# Tuning a minibinder against a Mucilaginibacter response regulator

The target is a Mucilaginibacter response regulator, or possibly one domain of it: MLKLNIFIVEDSPIIAAGLKHLVGRLGHTVVGISESYEDAIVQLELSNIDMVITDIMLSGEKNGIDTGAYIKKHFNIPVIYQSSITDTTIICDAMRTKPIAYLVKPVSRVELSTALLGVEAA

The starting binder has 68 residues: QNGPRVVIEITPEEDGNYLLVLVLTSPEGWMIILSKTISEKRAKEVEKMNQDELKKLFQEMLKEKANQ

This is the structural model for those sequences.
Amino acid sequence: MLKLNIFIVEDSPIIAAGLKHLVGRLGHTVVGISESYEDAIVQLELSNIDMVITDIMLSGEKNGIDTGAYIKKHFNIPVIYQSSITDTTIICDAMRTKPIAYLVKPVSRVELSTALLGVEAA
Amino acid sequence: QNGPRVVIEITPEEDGNYLLVLVLTSPEGWMIILSKTISEKRAKEVEKMNQDELKKLFQEMLKEKANQ
């Protein structure tokens, strides 16, 4: 099984910890967690990252959609969104950045596993 | 056909229920993934659904997830 180095962008410590736990149970490694776009960018330049999981609702002026678009364009790293947002306009905006997947919180093991298999198929 | 489609997977769980996975996928390759534990009776109903019915189910499950 291919083991992925995964980076998480999420400003809720509880949600980030839960997601880290799920990633670990699926046999992958969370190499870092950032609470903001700005910290994530710095950390991504310092690490070997196979994919990024990011929340859409981040504090600050840039949201997770801006973060995902930048990461994909600048680092060429696949992106998965995870969010409590179900507004179809916002989901459509997120999909225009061409992520692997959009996951709705709370994220189950099977939903995360399915999304991660999409990364391997790409 | 040029548009998103719903793909389903239904697998048994140890308690006699079934795990339903709905994937709204696009020709561009992205996915929106939802899942839910359902009864055997519901699993049989879902297996018979056409794309219009599956898209409606997807919207219902999306709203249900928003309320969790």

The binder's third strand pairs with a target strand, Met31 and Ile33 making backbone hydrogen bonds in the stretch from target Ile100 to Tyr102. Its side chains reach nearby target helices at Met95, Glu111 and Thr114. The binder's second strand covers target Val110, while its second helix meets target Thr86, Val104, Pro106 and Glu111.

All structures and outcomes here are a model's predictions, plausible but untested by experiment. Each variant is built on the current lead, initially the starting binder, and compared with it.

## 1. Position 30

If the binder carries p.Trp30Phe, does binding get stronger? No, it is predicted to weaken. Both rings rest against target Met95, so the contacts leave the loss unexplained, though the broader tryptophan may cover that methionine better.

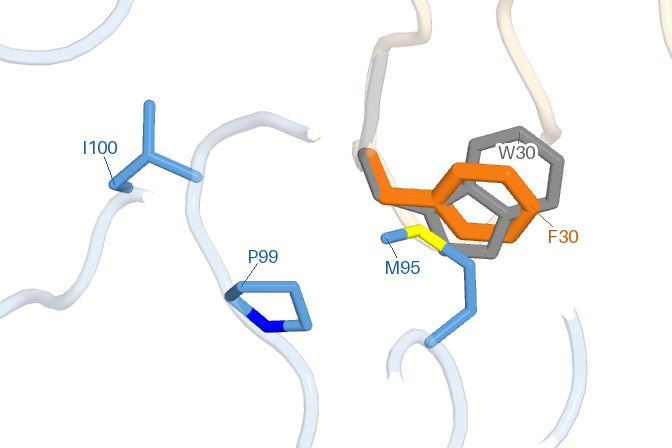
The p.Trp30Phe site, with the old side chain gray, the new one orange, and target Met95, Pro99 and Ile100 blue. In every panel, a dashed line is a polar contact in that particular model; a bond that most other predictions lack is treated as absent in the text.

## 2. Positions 3 and 31

Does p.Gly3Met/p.Met31Lys hurt binding? Yes, badly, the model predicts. Binder position 3, in a loop, has no lasting target contact before or after. The binder adopts a different pose, with Lys31 meeting target Val104 and Glu111 instead of pairing with Ile100 and Tyr102. Lost strand pairing may explain the drop, but neither mutation can be singled out.

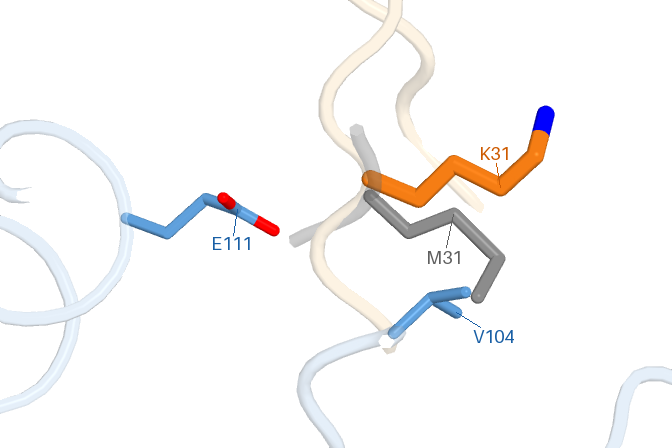
The p.Met31Lys site near target Val104 and Glu111, with the old binder laid onto the new pose.

## 3. Position 35

Would you call p.Ser35Glu a stronger or weaker binder? Much weaker, by prediction. The serine hydrogen-bonds to target Ser108 and Glu111. Glutamate keeps the Ser108 bond and the backbone bond to Glu111, but brings like charges together, probably causing repulsion. Binder Val21 also loses touch with target Val110.

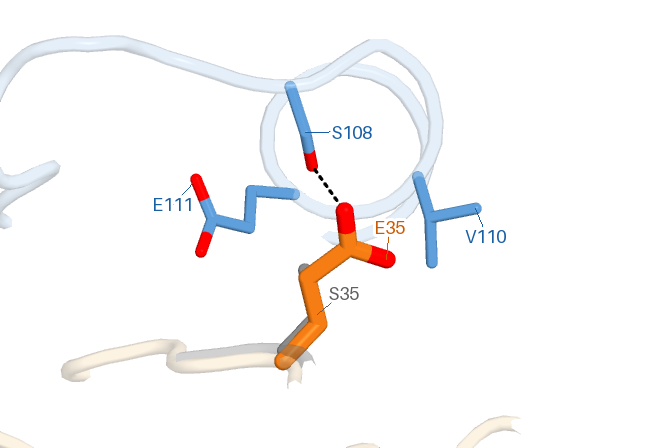
The p.Ser35Glu site with target Ser108, Val110 and Glu111.

## 4. Positions 32 and 62

Up, down or flat: how does p.Ile32Tyr/p.Leu62Phe affect binding? Predicted binding goes far down. Binder Ile32 ordinarily lies against target Tyr102, and binder Leu62 against target Thr86, but this variant cannot be placed reliably. Either aromatic ring may be too bulky.

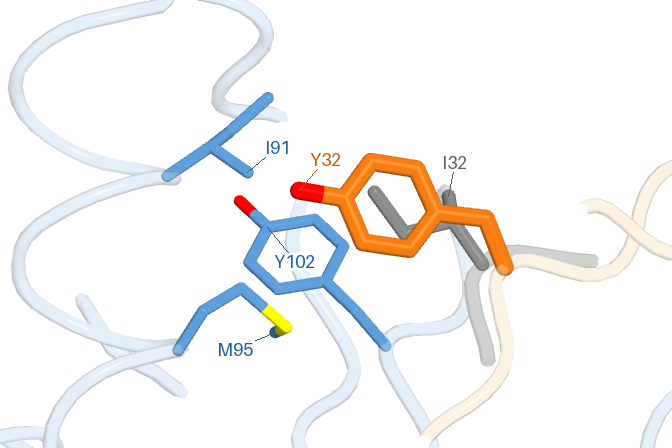
The p.Ile32Tyr site with target Ile91, Met95 and Tyr102.

## 5. Positions 4 and 31

In which direction does p.Pro4Phe/p.Met31Gln push binding? Steeply downward, in the model. Phe4 gives the binder's loop a new contact with target Met95. Binder Gln31 keeps the strand pairing but loses methionine's contact with target Ala101. These small changes do not reveal which mutation is responsible.

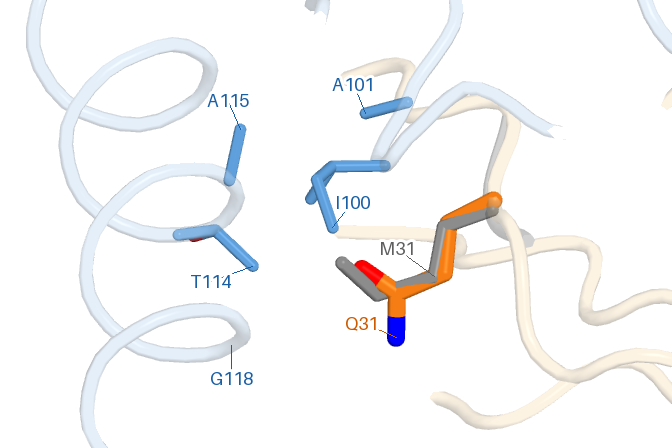
The p.Met31Gln site with target Ile100, Ala101, Thr114 and Ala115.

## 6. Positions 34 and 65

Is binding preserved in p.Leu34Ile/p.Lys65Phe? No, it is predicted to fall sharply, and no dependable pose emerges. In the current lead, both residues touch target Val104. Lys65 also hydrogen-bonds to the target backbone at Val104 and Pro106 and forms a salt bridge with target Glu111. Phenylalanine cannot supply those polar links, a plausible cause, although isoleucine's different branching may contribute.

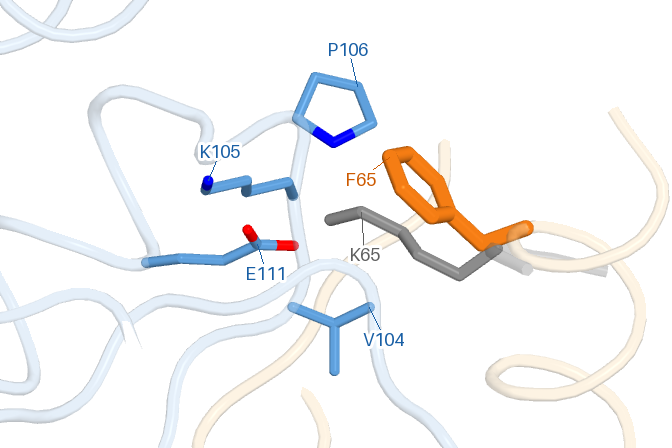
The p.Lys65Phe site near target Val104, Pro106 and Glu111, with the variant laid onto the earlier pose.

## 7. Position 62

Would p.Leu62Ala strengthen binding? No, modelled binding weakens greatly, and the binder's placement becomes uncertain. Leucine reaches from the second helix to target Thr86. Since alanine generally suits helices, the missing hydrophobic bulk is the likelier problem, whether at the interface or within the binder.

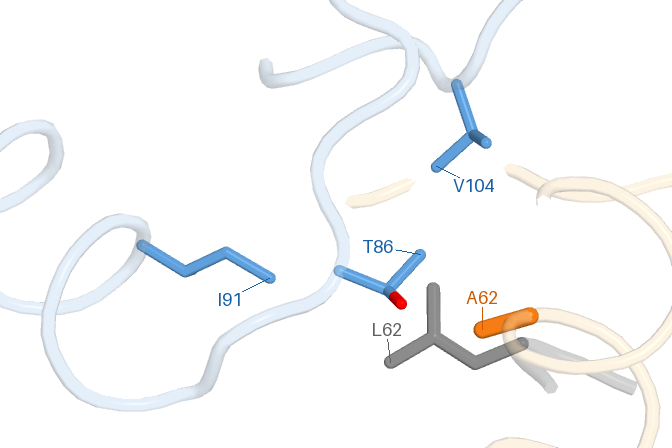
The p.Leu62Ala site with target Thr86, Ile91 and Val104.

## 8. Positions 59 and 66

Does p.Gln59Met/p.Ala66Gly hurt binding? No, it is predicted to help, and this variant becomes the current lead. Met59 grazes target Thr88, where glutamine has no lasting contact, while Gly66 only brushes target Thr86, against which alanine sits. Binder Leu62 now also reaches target Ile91. The helix may settle more favorably, though the two mutations' contributions cannot be separated.

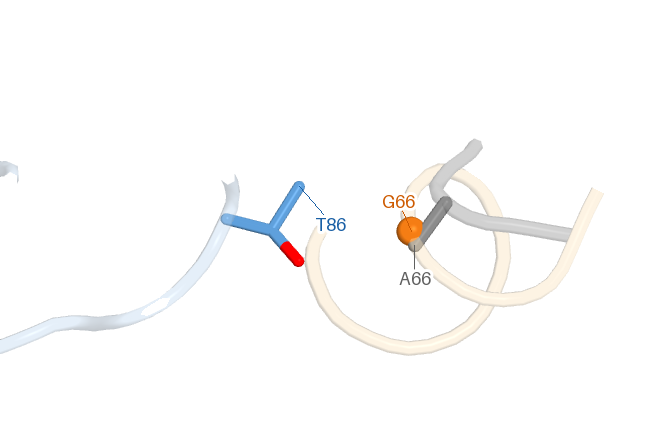
The p.Ala66Gly site with target Thr86.

## 9. Position 33

Does p.Ile33Pro make a stronger or weaker binder? Stronger, the model says, and it is carried forward into the current lead. Proline has no amide hydrogen and gives up the backbone bond to target Tyr102. It also loses target Ala115 but still nestles against Leu103, Glu111 and Thr114. Binder Met31 shifts from target Ala115 to Thr114. Perhaps a stiffer backbone and rearranged packing outweigh the missing bond.

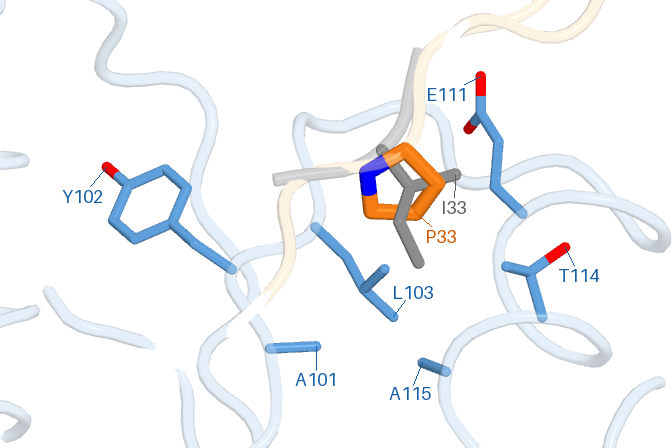
The p.Ile33Pro site with target Tyr102, Leu103, Glu111, Thr114 and Ala115.

## 10. Positions 31 and 33

Does binding go up, go down or stay flat with p.Met31Gln/p.Pro33Ile? Far down, as computed. Ile33 regains its bond to target Tyr102 and contact with target Ala115, while Gln31 stays paired but leaves target Ala101 and Thr114. Undoing the proline probably accounts for some of the loss; glutamine's share is unknown.

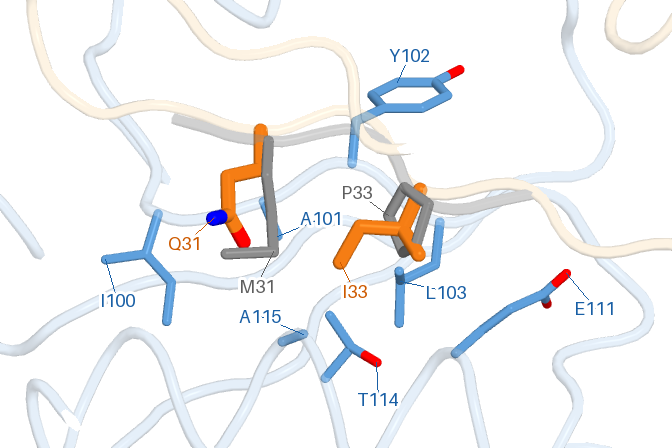
The p.Met31Gln/p.Pro33Ile sites with target Ala101, Tyr102, Leu103 and Thr114.

## 11. Position 31

Which way does p.Met31Lys alone push binding? Nowhere much, in the prediction, so the current lead stays. Lysine loses the contacts with target Ala101 and Thr114 but retains the backbone bonds to target Ile100 and Tyr102. Unlike variant 2, this binder holds its strand pairing, which here seems to matter more than methionine's packing.

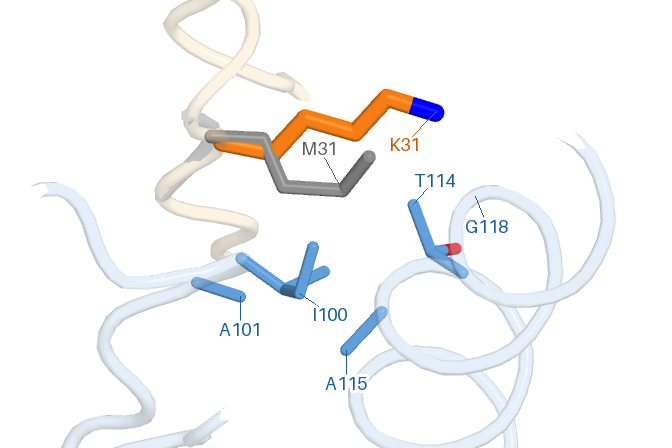
The p.Met31Lys site with target Ile100, Ala101 and Thr114.

## 12. Positions 11 and 35

Is binding preserved in p.Thr11Glu/p.Ser35Thr? Yes, predicted binding is about the same, and neither mutation is kept. Position 11, on the binder's first strand, stays out of the interface. Thr35 still hydrogen-bonds to target Glu111, and trades the bond to target Ser108 for contact with target Val110, apparently an even exchange.

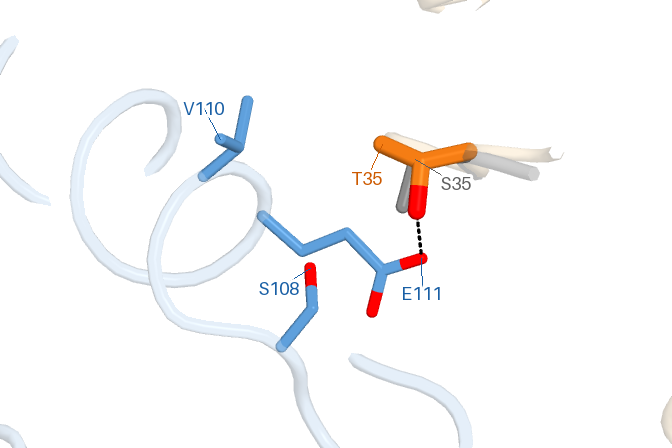
The p.Ser35Thr site with target Ser108, Val110 and Glu111.

## 13. Positions 30 and 66

If the binder carries p.Trp30Leu/p.Gly66Thr, does it bind more tightly? No, it is expected to bind far more weakly. Leu30 keeps target Met95 and adds Pro99 and Ala101. Thr66 presses on target Thr86, which glycine only skims, and binder Lys65 loses its packing against target Pro106. Added contacts are evidently no guarantee: losing the large ring, crowding the helix or both may be costly.

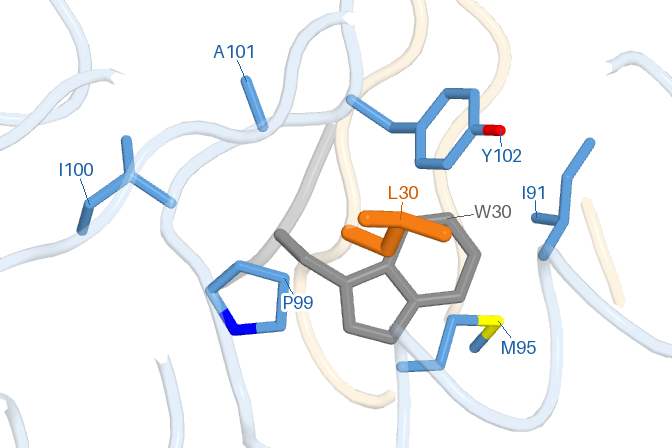
The p.Trp30Leu site with target Met95, Pro99 and Ala101.

## 14. Positions 34 and 65

Does p.Leu34Lys/p.Lys65Leu harm binding? Yes, severely, in the model. The pose shifts, and residue 34 leaves target Val104 for a glancing contact with target Met95. Leu65 keeps none of lysine's interactions, and binder Leu62 parts from target Thr86. Charging a hydrophobic contact and removing a polar anchor could each be responsible.

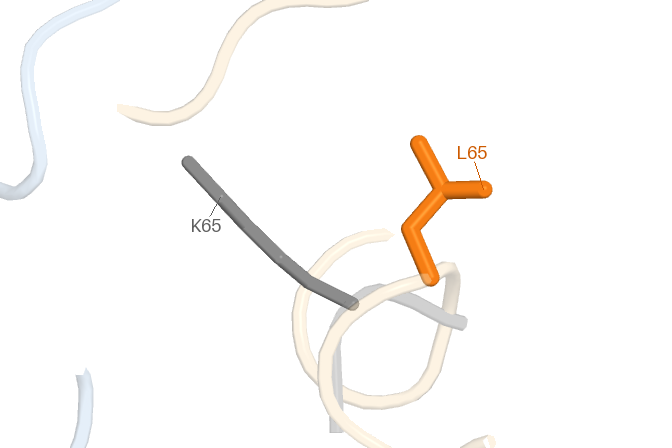
The p.Lys65Leu site, with the old binder laid onto the new pose and no target residue near enough to draw.

## 15. Positions 33 and 34

Is p.Pro33Arg/p.Leu34Lys a stronger or weaker binder? Far weaker, by prediction, with no trustworthy pose. The replaced residues cover target Leu103 and Val104, a hydrophobic stretch that probably suits long, charged side chains poorly. Lys34 again arrives with another mutation, so its own effect is unresolved.

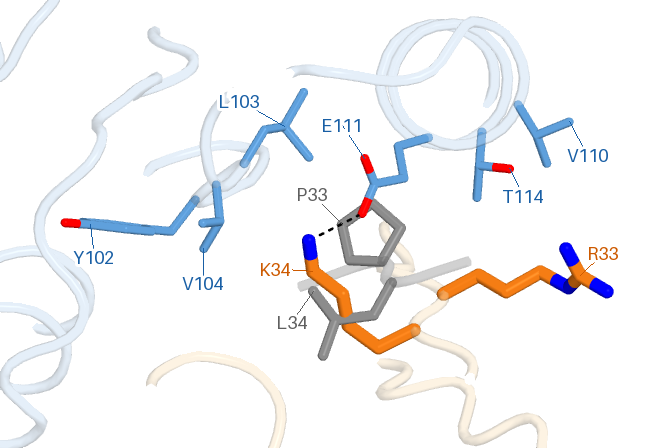
The p.Pro33Arg/p.Leu34Lys sites with target Leu103, Val104, Glu111 and Thr114.

## 16. Position 37

Up, down or flat for p.Thr37Glu? Computed binding is flat, and the current lead stands. Neither side chain engages the target from this point on the third strand, which may be why the charge is tolerated here, unlike at binder position 35.

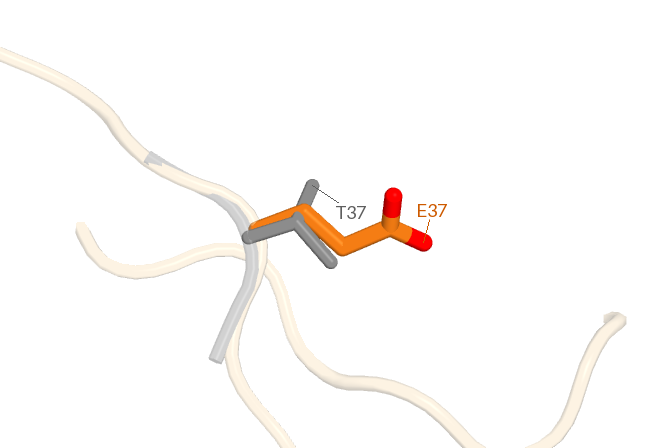
The p.Thr37Glu site, with no target residue near enough to draw.

## 17. Position 35

Where does p.Ser35Thr alone push binding? Predicted binding stays put, and serine is retained. Threonine again holds target Glu111 and exchanges target Ser108 for Val110, while binder Val21 loses its own contact with that valine. A small side chain bearing a hydroxyl seems sufficient here.

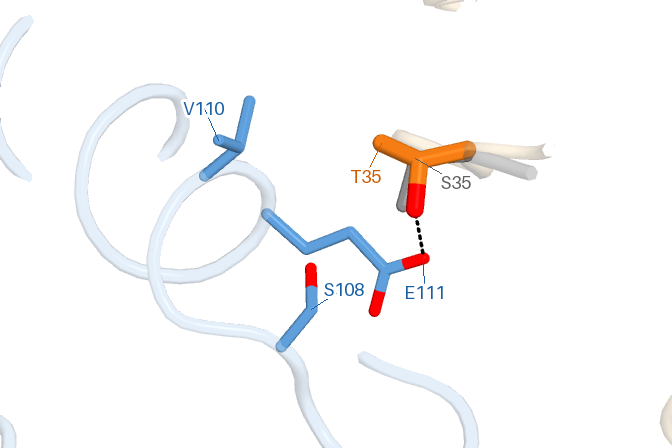
The p.Ser35Thr site beside target Ser108, Val110 and Glu111.

## 18. Position 65

Does binding survive p.Lys65Arg? Yes, essentially unchanged in the model, so the current lead keeps lysine. Arginine no longer lies snugly against target Pro106, but preserves the hydrogen bonds to the target backbone and the salt bridge with target Glu111. That suggests positive charge and hydrogen-bond donors are what count.

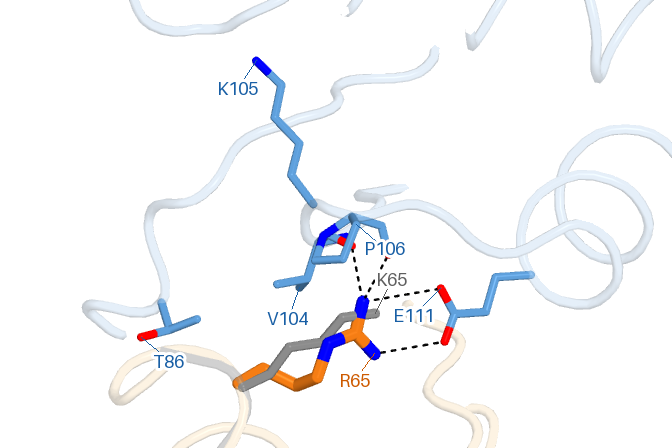
The p.Lys65Arg site with target Val104, Pro106 and Glu111.

## 19. Positions 33 and 62

Would p.Pro33Thr/p.Leu62Pro make binding stronger? No, predicted binding drops heavily, and the pose is unresolved. The variant removes both the proline beside target Leu103 and the leucine touching target Thr86 and Ile91. Proline may also disrupt the binder's second helix, though neither mutation is tested alone.

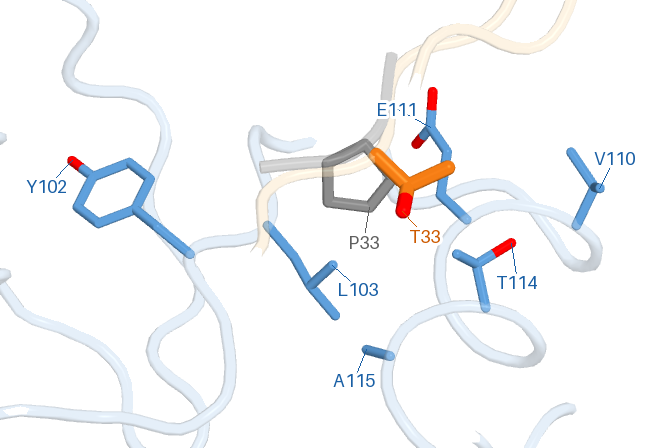
The p.Pro33Thr site near target Leu103, Glu111 and Thr114, with the variant laid onto the earlier pose.

## What this target wants

The best design carries p.Ile33Pro/p.Gln59Met/p.Ala66Gly. It has a confidently modelled interface and is predicted to bind far better than the starting binder.

Its sequence is: QNGPRVVIEITPEEDGNYLLVLVLTSPEGWMIPLSKTISEKRAKEVEKMNQDELKKLFMEMLKEKGNQ

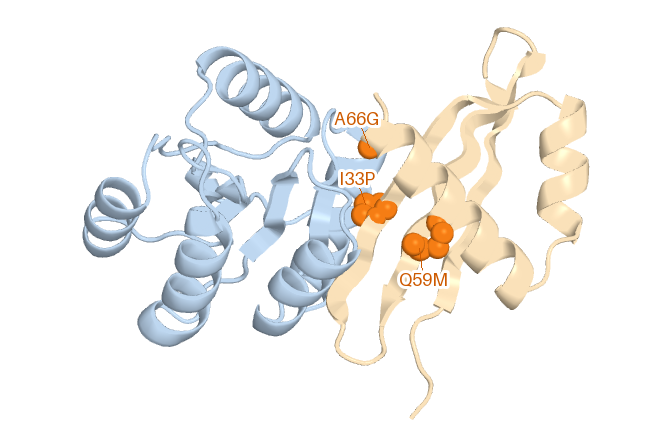
The final complex, with the target pale blue, the binder pale orange and the changed side chains as orange spheres.

The predictions favor a binder strand that pairs with target Ile100 and Tyr102 through position 31, where methionine serves and lysine is tolerated in the best design. Along that strand they favor tryptophan at 30 against target Met95, proline at 33 against target Leu103, and serine or threonine at 35 beside target Glu111. Binder Ile32 and Leu34 look worth keeping, though neither is changed alone, while binder Leu19 and Val21, over target Val110, are untested.

On the second helix, the predictions favor leucine at 62 for target Thr86 and Ile91, lysine or arginine at 65 for the target backbone and Glu111, and methionine at 59 together with glycine at 66. They argue most directly against an acid at 35, alanine at 62 and phenylalanine at 30. With less certainty, because the mutations come in pairs, they also discourage hydrophobic residues at 65, positive charges at 33 and 34, glutamine at 31, and aromatic rings at 32 and 62.